Scientist: The target is tRNA-intron lyase from Nitrososphaerota, possibly just one domain of it: MVRDTSNSSSISLWLEWRVVEDMAEPYSKMIEAEFSNGIVKTVSNDLSREYLRKGFGVEEGEFIVYSPIEALYLVEMKKMIVRDHENKELRFNDLLTIFSKINQNIWKEYIVYRDLRKRNYVVKDGFSSELRFRIFDRGEFSEKPAKYLLAIVYEGRNAPIRKIVEWLEICKNMKKELVLAVVDRRNEVVYYTVKMVDLKP

The starting nanobody, numbered sequentially along its chain, is: QVQLQESGGGLVQPGGSLRLSCAASGSTTKIDYMGWYRQVPGKERELVATINSKGKTAFADSARGRFTISRGNAKNTVYLQMNNLKPEDTAVYYCWSDDESIADRDTWGQGTQVTVSS

Computed backbone of the complex, before any changes:
Amino acid sequence: MVRDTSNSSSISLWLEWRVVEDMAEPYSKMIEAEFSNGIVKTVSNDLSREYLRKGFGVEEGEFIVYSPIEALYLVEMKKMIVRDHENKELRFNDLLTIFSKINQNIWKEYIVYRDLRKRNYVVKDGFSSELRFRIFDRGEFSEKPAKYLLAIVYEGRNAPIRKIVEWLEICKNMKKELVLAVVDRRNEVVYYTVKMVDLKP
Amino acid sequence: QVQLQESGGGLVQPGGSLRLSCAASGSTTKIDYMGWYRQVPGKERELVATINSKGKTAFADSARGRFTISRGNAKNTVYLQMNNLKPEDTAVYYCWSDDESIADRDTWGQGTQVTVSS
């Protein structure tokens, strides 16, 4: 397993190592992706398949396609370089700006995604904008189905009880547990599991 | 590989009914969940209804009480019966299936248009 400190360590440690090493080391460890027609994709190769096994992207023919959230994460973690059709690099803020025009909630969704990834959960797109993420229990990606469906609750907006009941029914039908991620004004995330109790007469 | 083919969409007046069908073909032995999504232009897809391999169903609130979902005898066909249709039900309806064996990989049909014209 290639889980060295240069790729999983704090950004200061990674930057220090990168400054000492020349150009060859950074490129050998970064996915080179293209952005075109609203899509971030790369050629399926040894490196991109390594990240595919970590739950980044979906294989489509000879390509691996990344969600906007996955691309933002990989770029922020210095694991991916994204270039447009004119071979110009799109940095994190460029991508965030582009994606926010399509999805006004992308930043709050990204905060939740990043927090889950920092906790070593594999996270994939969920079933809707409301059931936003599927979450795999640690060590279960590629072995078992996702354990959780996650809905995001934003400060100043409450989910009606009817929506929570709807989400619980969907989760039960799909053998998944419902998680609510509450994002506050400081972009801190608190997670709650939600279950319906069947109290017998 | 699973392939999904929808049929049964069309134009209907408010209060009318439509029945959508979805046939799954290919490597269908790993399908545990099938269902329907819909998408209004300019909006994100929303879940309408799901059915699992044991016949258990779930519905979005917008569909509850008006729509029913069922599987055919071979479990490779899913039906969505839509009753008391309203103009807000106008959308492209997509059949969907989920292969629970690995990575929850979704498969989508090409969609069928439902138009409820008042």
């Amino acid at each position: 397993m290639v889980r060295d400190t240069s790729n999983s360590s704090s950004i200061s440690l990674w930057l220090e190592w990168r400054v000492v090493e020349d150009m060859a080391e950074p490129y050998s460890k970064m996915i080179e992706a293209e952005f075109s027609n609203g899509i971030v994709k790369t050629v399926s190769n040894d490196l991109s398949r390594e990240y595919l096994r970590k739950g980044f992207g979906v294989e489509e023919g000879e390509f691996i396609v990344y969600s906007p959230i996955e691309a933002l994460y990989l770029v922020e973690m210095k694991k991916m370089i994204v270039r447009d059709h004119e071979n110009k690099e799109l940095r994190f803020n460029d991508l965030l700006t582009i994606f926010s025009k399509i999805n006004q909630n992308i930043w709050k969704e990204y905060i939740v995604y990043r927090d889950l990834r920092k906790r070593n959960y594999v996270v994939k797109d969920g079933f809707s904008s409301e059931l936003r993420f599927r979450i795999f229990d640690r060590g279960e990606f590629s072995e078992k189905p996702a354990k959780y469906l996650l809905a995001i609750v934003y400060e100043g907006r409450n989910a009606p009880i009817r929506k929570i009941v709807e989400w619980l029914e969907i989760c039960k039908n799909m053998k998944k547990e419902l998680v609510l991620a509450v994002v506050d004004r400081r972009n801190e995330v608190v997670y709650y599991t939600v279950k319906m109790v069947d109290l017998k007469p | 590989q699973v392939q999904l083919q929808e049929s049964g969409g069309g134009l209907v007046q408010p209060g009318g009914s439509l029945r959508l069908s979805c046939a799954a073909s290919g490597s269908t032995t790993k399908i545990d969940y099938m269902g329907w999504y819909r998408q209004v232009p300019g909006k994100e897809r929303e879940l309408v209804a799901t059915i699992n391999s044991k016949g258990k169903t779930a519905f979005a609130d917008s569909a509850r009480g008006r729509f029913t979902i069922s599987r055919g005898n071979a479990k490779n066909t899913v039906y969505l019966q839509m009753n008391n249709l309203k103009p807000e039900d106008t959308a492209v309806y997509y059949c969907w299936s989920d292969d629970e064996s690995i990575a929850d990989r979704d498969t989508w049909g090409q969609g069928t248009q439902v138009t409820v014209s008042s």

Colleague: Every structure here, and every gain, loss or lack of change in binding, is computed rather than measured.

Scientist: Would the nanobody bind better or worse after Tyr33Leu in CDR1?

Colleague: Worse, the predictions say. Tyr33 rests against the target's Met174 and hydrogen-bonds to its backbone, while the variant cannot be placed with confidence. A purely nonpolar side chain may suit this spot poorly.

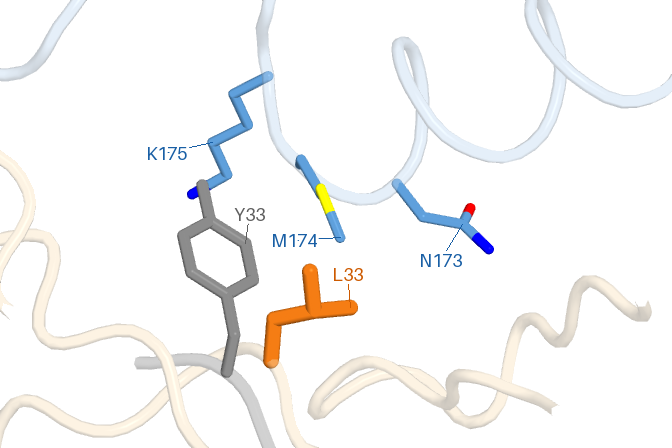
Tyr33Leu beside the target's Asn173, Met174 and Lys175, with the old side chain gray, the new one orange and target residues blue. These views use one predicted model apiece and draw its polar contacts as dashes; the text follows the consensus of the predictions, so the two can differ.

Scientist: Does Ile102Ala in CDR3 improve affinity?

Colleague: No, predicted affinity is steady. Ile102 has no lasting contact, and alanine settles against the target's Ser142, Glu143 and Lys144 without evident benefit. The starting design remains the running best.

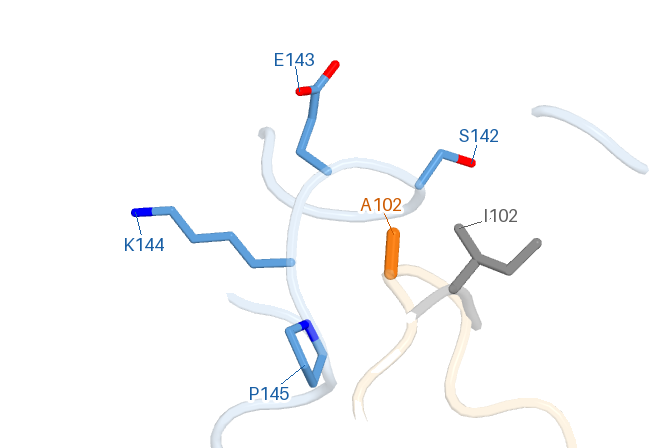
Ile102Ala with the target's Ser142, Glu143, Lys144 and Pro145.

Scientist: How is binding affected by Asp98Leu, also in CDR3?

Colleague: Positively, in the model. Asp98 forms a salt bridge with the target's Arg134, whereas leucine lies against the target's Phe127. Covering that aromatic ring is probably worth more than the ion pair, especially as the binder's Asp106 also pairs with Arg134. Leu98 joins the running best.

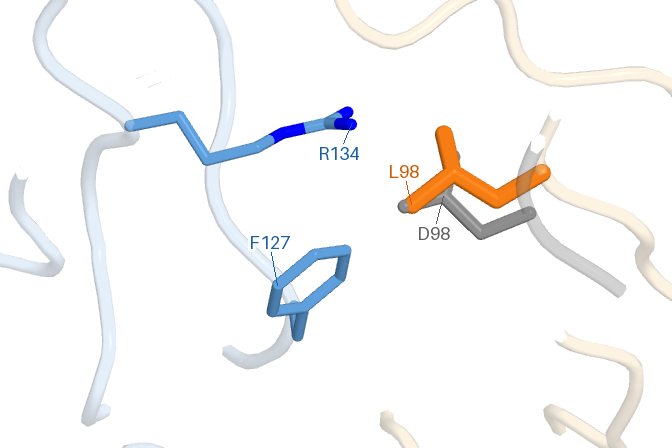
Asp98Leu with the target's Phe127 and Arg134.

Scientist: Is the next step, Tyr33Lys/Phe59Tyr/Leu98Ile/Arg105Ser, better or worse?

Colleague: It is predicted to be far worse, with no reliable binding arrangement. It alters the residues meeting the target's Met174 and Phe127, and removes Arg105, which hydrogen-bonds to the backbone of the target's Glu59. The blame cannot be assigned to one substitution.

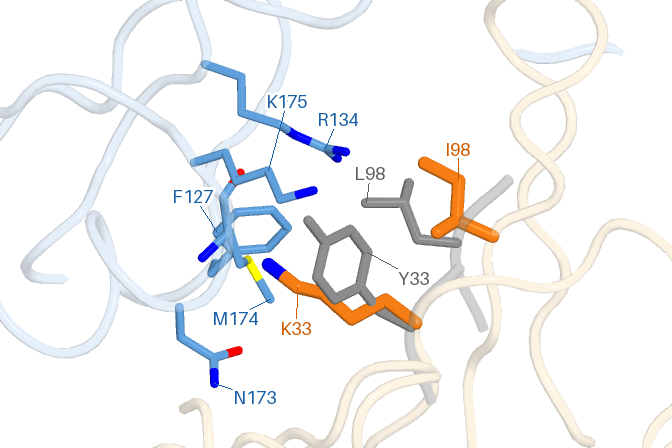
Tyr33Lys and Leu98Ile, laid onto the earlier design's pose, with the target's Phe127, Arg134, Asn173, Met174 and Lys175.

Scientist: Does Phe59Leu in CDR2 raise affinity?

Colleague: No, computed affinity is about the same. Either side chain only grazes the target's Glu166, so the ring appears dispensable. The binder's Lys56 loses a backbone hydrogen bond to the target's Asn173 at no clear cost. Phe59 stays.

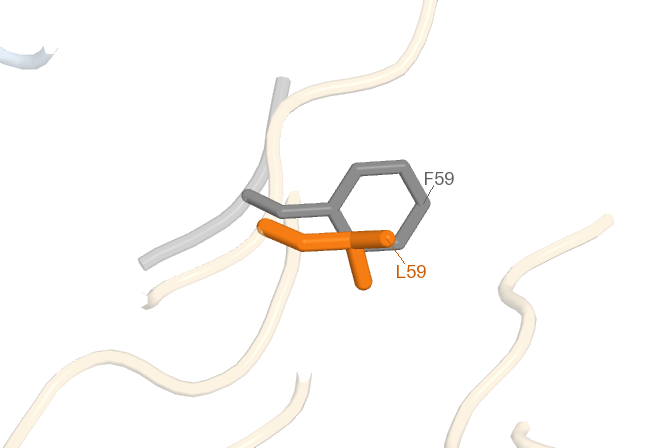
Phe59Leu, with no target residue close enough to be drawn.

Scientist: What does Glu100Met in CDR3 do to binding?

Colleague: Very little, by prediction. Both residues lean on the target's Pro145, which suggests that this contact needs no charge. Elsewhere the gains and losses may cancel: the binder's Tyr33, for instance, moves its hydrogen bond from the target's Met174 backbone to that of Asn173. The running best is unchanged.

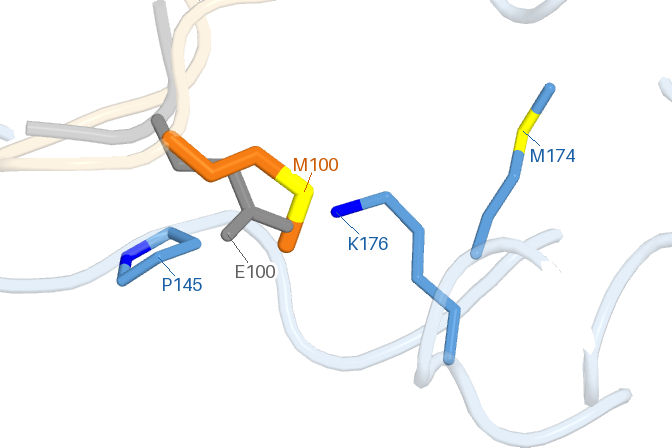
Glu100Met with the target's Pro145, Met174 and Lys176.

Scientist: Would it bind better or worse with Phe59Leu/Glu100Ser/Ala103Tyr/Asp104Ser?

Colleague: Far worse, the model says, and the docking becomes uncertain. In the running best, Asp104 of CDR3 forms salt bridges with the target's Arg134 and Lys176, hydrogen-bonds to the Ala146 backbone and nestles against Phe136 and Pro145. Serine cannot supply that charge, and tyrosine may crowd the spot where Ala103 meets the target's Phe136 and Phe141. Either could contribute.

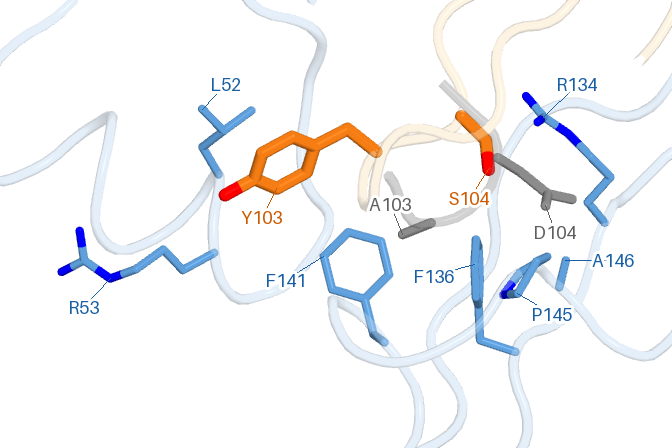
Asp104Ser and Ala103Tyr with target residues including Arg134, Phe136, Phe141, Pro145 and Ala146.

Scientist: Is affinity improved by Lys56Ile/Trp96Phe/Asp104Ala/Asp106Glu?

Colleague: No, predicted affinity drops sharply. Glu106 keeps the salt bridge to the target's Arg134, and Ile56 still touches Asn173, though without the hydrogen bond. But Ala104 only brushes Arg134 and Phe136, and Phe96 loses the tryptophan's hold on the target's Phe127 and Met174. Shrinking these CDR3 side chains probably weakens both the charged and the hydrophobic patch.

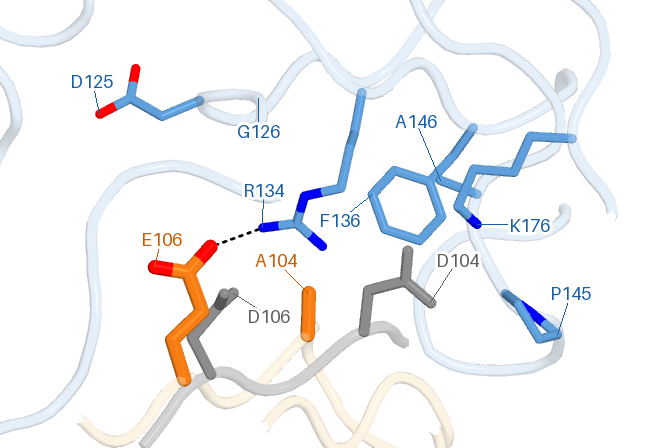
Asp104Ala and Asp106Glu with target residues including Arg134, Phe136, Pro145, Ala146 and Lys176.

Scientist: How does binding respond to Thr50Asn/Asp104Glu/Arg105Asn/Asp106Glu?

Colleague: Very negatively in the prediction, which finds no convincing placement. Both acids keep their charge, so charge at 104 and 106 is not enough by itself. Their extra length may matter, but so may replacing Arg105, or Thr50 of CDR2, which sits against the target's Met174.

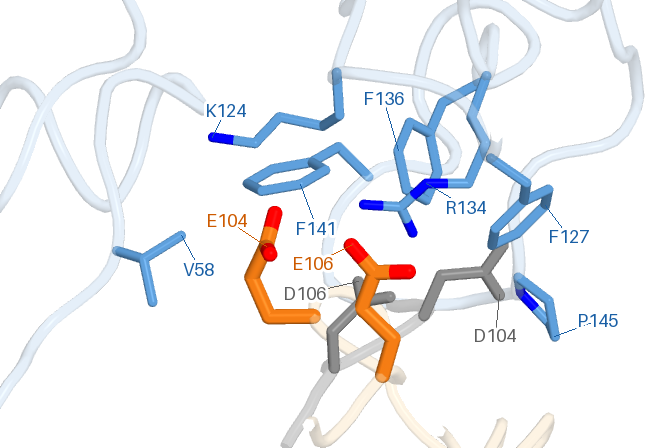
Asp104Glu and Asp106Glu with target residues including Phe127, Arg134, Phe136 and Pro145.

Scientist: Is Arg105Gly alone better or worse?

Colleague: Far worse, as modelled. The hydrogen bond to the target's Glu59 backbone disappears, and the neighboring Asp104 loses its backbone hydrogen bond and close fit with the target's Arg134. A new salt bridge from the binder's Glu100 to the target's Lys176 does not compensate. Arginine may both grip the target and steady a loop that glycine leaves too flexible.

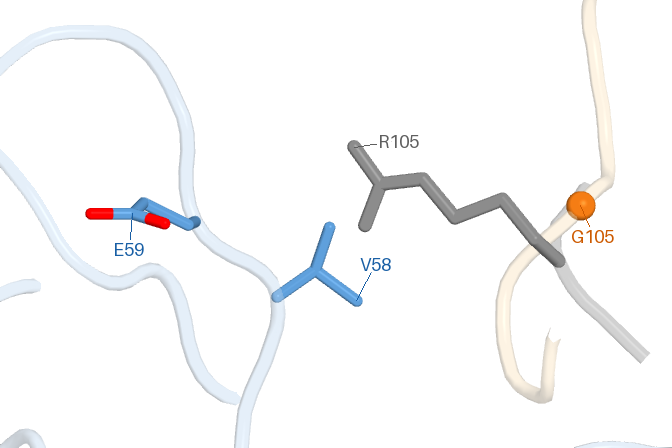
Arg105Gly with the target's Val58 and Glu59.

Scientist: Does Thr50Asp/Phe59Trp/Leu98Ile/Asp104Lys strengthen binding?

Colleague: No, expected affinity falls steeply, and no pose can be trusted. Lysine brings positive charge to a site flanked by the target's Arg134 and Lys176, while Asp50 puts a charge where threonine meets the nonpolar Met174. Both are plausible causes, though neither is isolated.

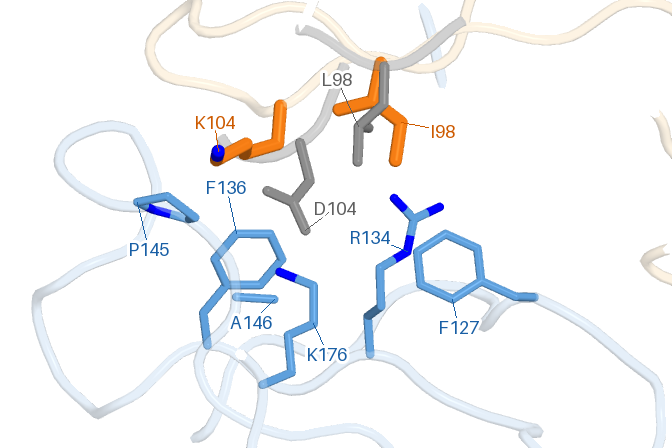
Asp104Lys and Leu98Ile, laid onto the earlier design's pose, with target residues including Phe127, Arg134, Phe136 and Lys176.

Scientist: How is binding affected by Asn52Lys/Leu98Ile/Asp104Asn/Asp106Asn?

Colleague: Negatively, by prediction, and the nanobody shifts on the target. Lys52 in CDR2 loses the asparagine's hydrogen bond to the target's Asn173 backbone, and Ile98 lies against Arg134 instead of Phe127. Asn104 still hydrogen-bonds to Arg134, but neutral amides at 104 and 106 cannot form salt bridges. A new one from the binder's Glu100 to Arg134 apparently does not cover the losses.

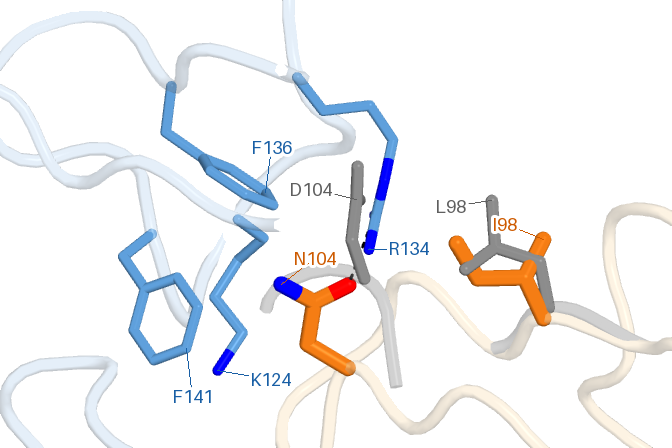
Asp104Asn and Leu98Ile, with the old binder laid onto the new pose, beside the target's Lys124, Arg134, Phe136 and Phe141.

Scientist: Would it bind better or worse after Tyr33Asn?

Colleague: Better, the predictions say. Asparagine gives up the tyrosine's hold on the target's Met174 and only skims it and Asn173, while the binder's Asp32 gains a salt bridge to the target's Lys175. Other contacts are lost too, so the gain is not fully explained, but a small polar residue may fit here more easily. Asn33 enters the running best.

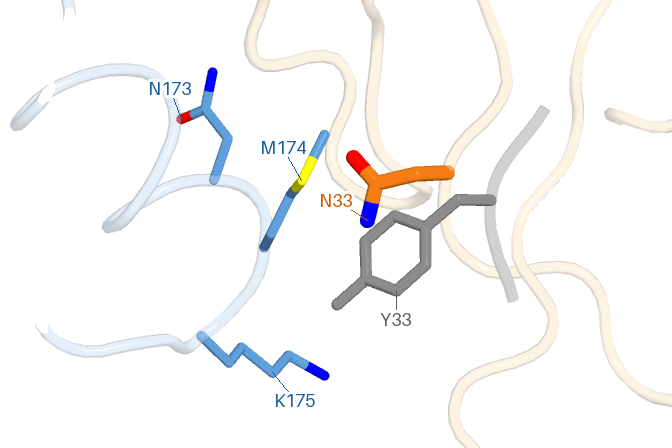
Tyr33Asn with the target's Asn173, Met174 and Lys175.

Scientist: Does Thr57Asp/Ala58Glu/Phe59Leu/Trp96Tyr improve affinity?

Colleague: No, computed affinity drops a long way. Ala58 in CDR2 fits against the target's Glu169 and Ile170, and glutamate there sets like charges side by side. The backbone hydrogen bond from position 57 to the target's Asn173 also goes, and Tyr96 keeps contact with Met174 but not Phe127. Repulsion and thinner packing may both count.

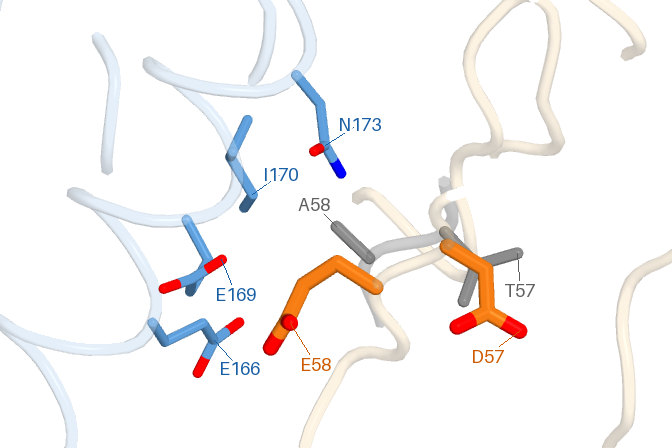
Ala58Glu and Thr57Asp with the target's Glu166, Glu169, Ile170 and Asn173.

Scientist: What effect does Ala103Gly have on binding?

Colleague: No real effect is predicted. Alanine is now only lightly in touch with the target's Phe136, Lys144 and Pro145, and glycine is much the same, so the methyl group seems to add little. The binder's Asp104 loses its backbone hydrogen bond to the target's Arg134 without obvious penalty. The running best stands.

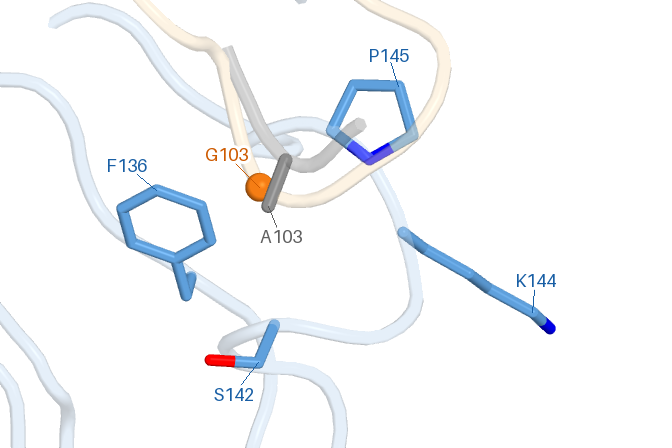
Ala103Gly with the target's Phe136, Ser142, Lys144 and Pro145.

Scientist: Is Asn33Leu better or worse?

Colleague: Far worse, in the model. Leucine presses more closely on the target's Asn173 and Met174, and the binder's Thr50 and Asn52 gain hydrogen bonds to Asn173 while Thr57 loses one. Those contacts do not explain the drop. Still, leucine has now fared worse than both tyrosine and asparagine, which suggests that this position prefers a polar group.

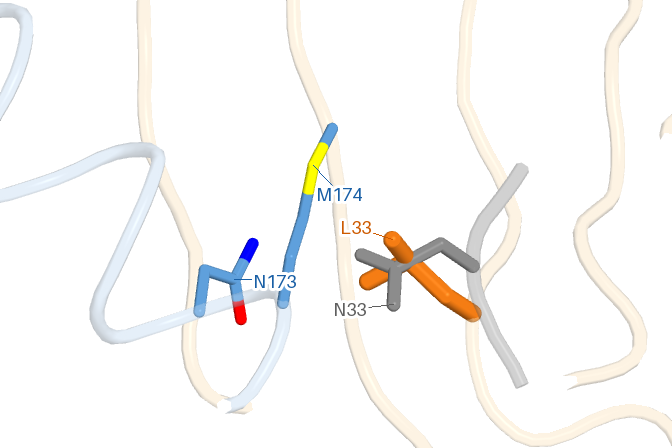
Asn33Leu with the target's Asn173 and Met174.

Scientist: Does Lys54Glu/Gly55Asp/Glu100Met/Ala103Gly increase affinity?

Colleague: Yes, predicted affinity improves, and all four are kept. In CDR2, Glu54 just reaches the target's Lys175, where an acid may suit better than lysine, while Asp55 makes no lasting contact. Met100 rests on the target's Pro145, and Gly103 stays in light contact nearby. The binder's Asn33 gains a hydrogen bond to Asn173, and framework Glu46 engages the target's Ser128 and Ser129, although the Asp32 salt bridge and hydrogen bonds from Tyr37 and Thr57 go. Glu100Met and Ala103Gly were each neutral in earlier designs, so the gain may come from the CDR2 pair or from the combination.

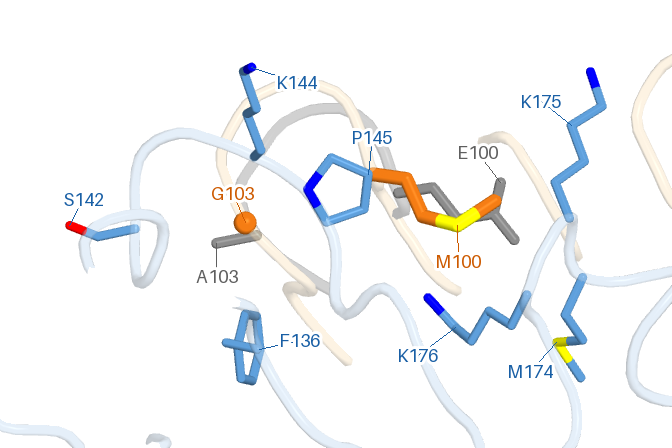
Ala103Gly and Glu100Met with target residues including Phe136, Lys144, Pro145, Met174 and Lys176.

Scientist: Which design is best overall?

Colleague: That one, carrying Tyr33Asn/Lys54Glu/Gly55Asp/Asp98Leu/Glu100Met/Ala103Gly. It is predicted to bind far better than the start, with a confidently modelled interface: QVQLQESGGGLVQPGGSLRLSCAASGSTTKIDNMGWYRQVPGKERELVATINSEDKTAFADSARGRFTISRGNAKNTVYLQMNNLKPEDTAVYYCWSLDMSIGDRDTWGQGTQVTVSS

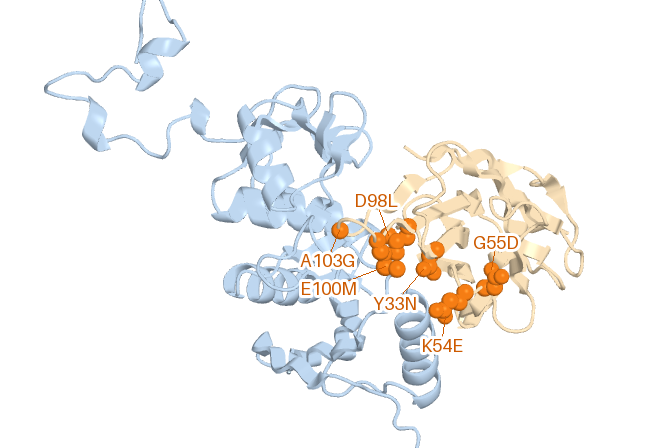
The whole final complex, with the target pale blue, the binder pale orange and side chains that differ from the start as orange spheres.

Scientist: What does this target want from a binder?

Colleague: The predictions favor hydrophobic cover for the target's Phe127, Ile170 and Met174, supplied by the binder's Tyr37, Leu47, Thr50, Ala58 and Trp96. They prefer leucine to aspartate at 98, although its Phe127 contact is not evident in the final model. They favor acids facing the target's basic residues, with Asp104 and Asp106 at Arg134, Asp104 also at Lys176, and framework Asp61 at Arg162. Conversely, the binder's Arg64 pairs with the target's Glu169. Around the target's Asn173 they favor small hydrogen-bonding side chains, namely Asn33 and Asn52. Binder positions 59, 100, 102 and 103 tolerate the single substitutions tried.

They argue against leucine at 33 and against giving up Arg105, even though it too shows no clear contact in the final model. Replacing Asp104, Trp96 or Thr50, or putting an acid at 58 beside the target's Glu169, also looks unfavorable, though that evidence comes only from combined substitutions.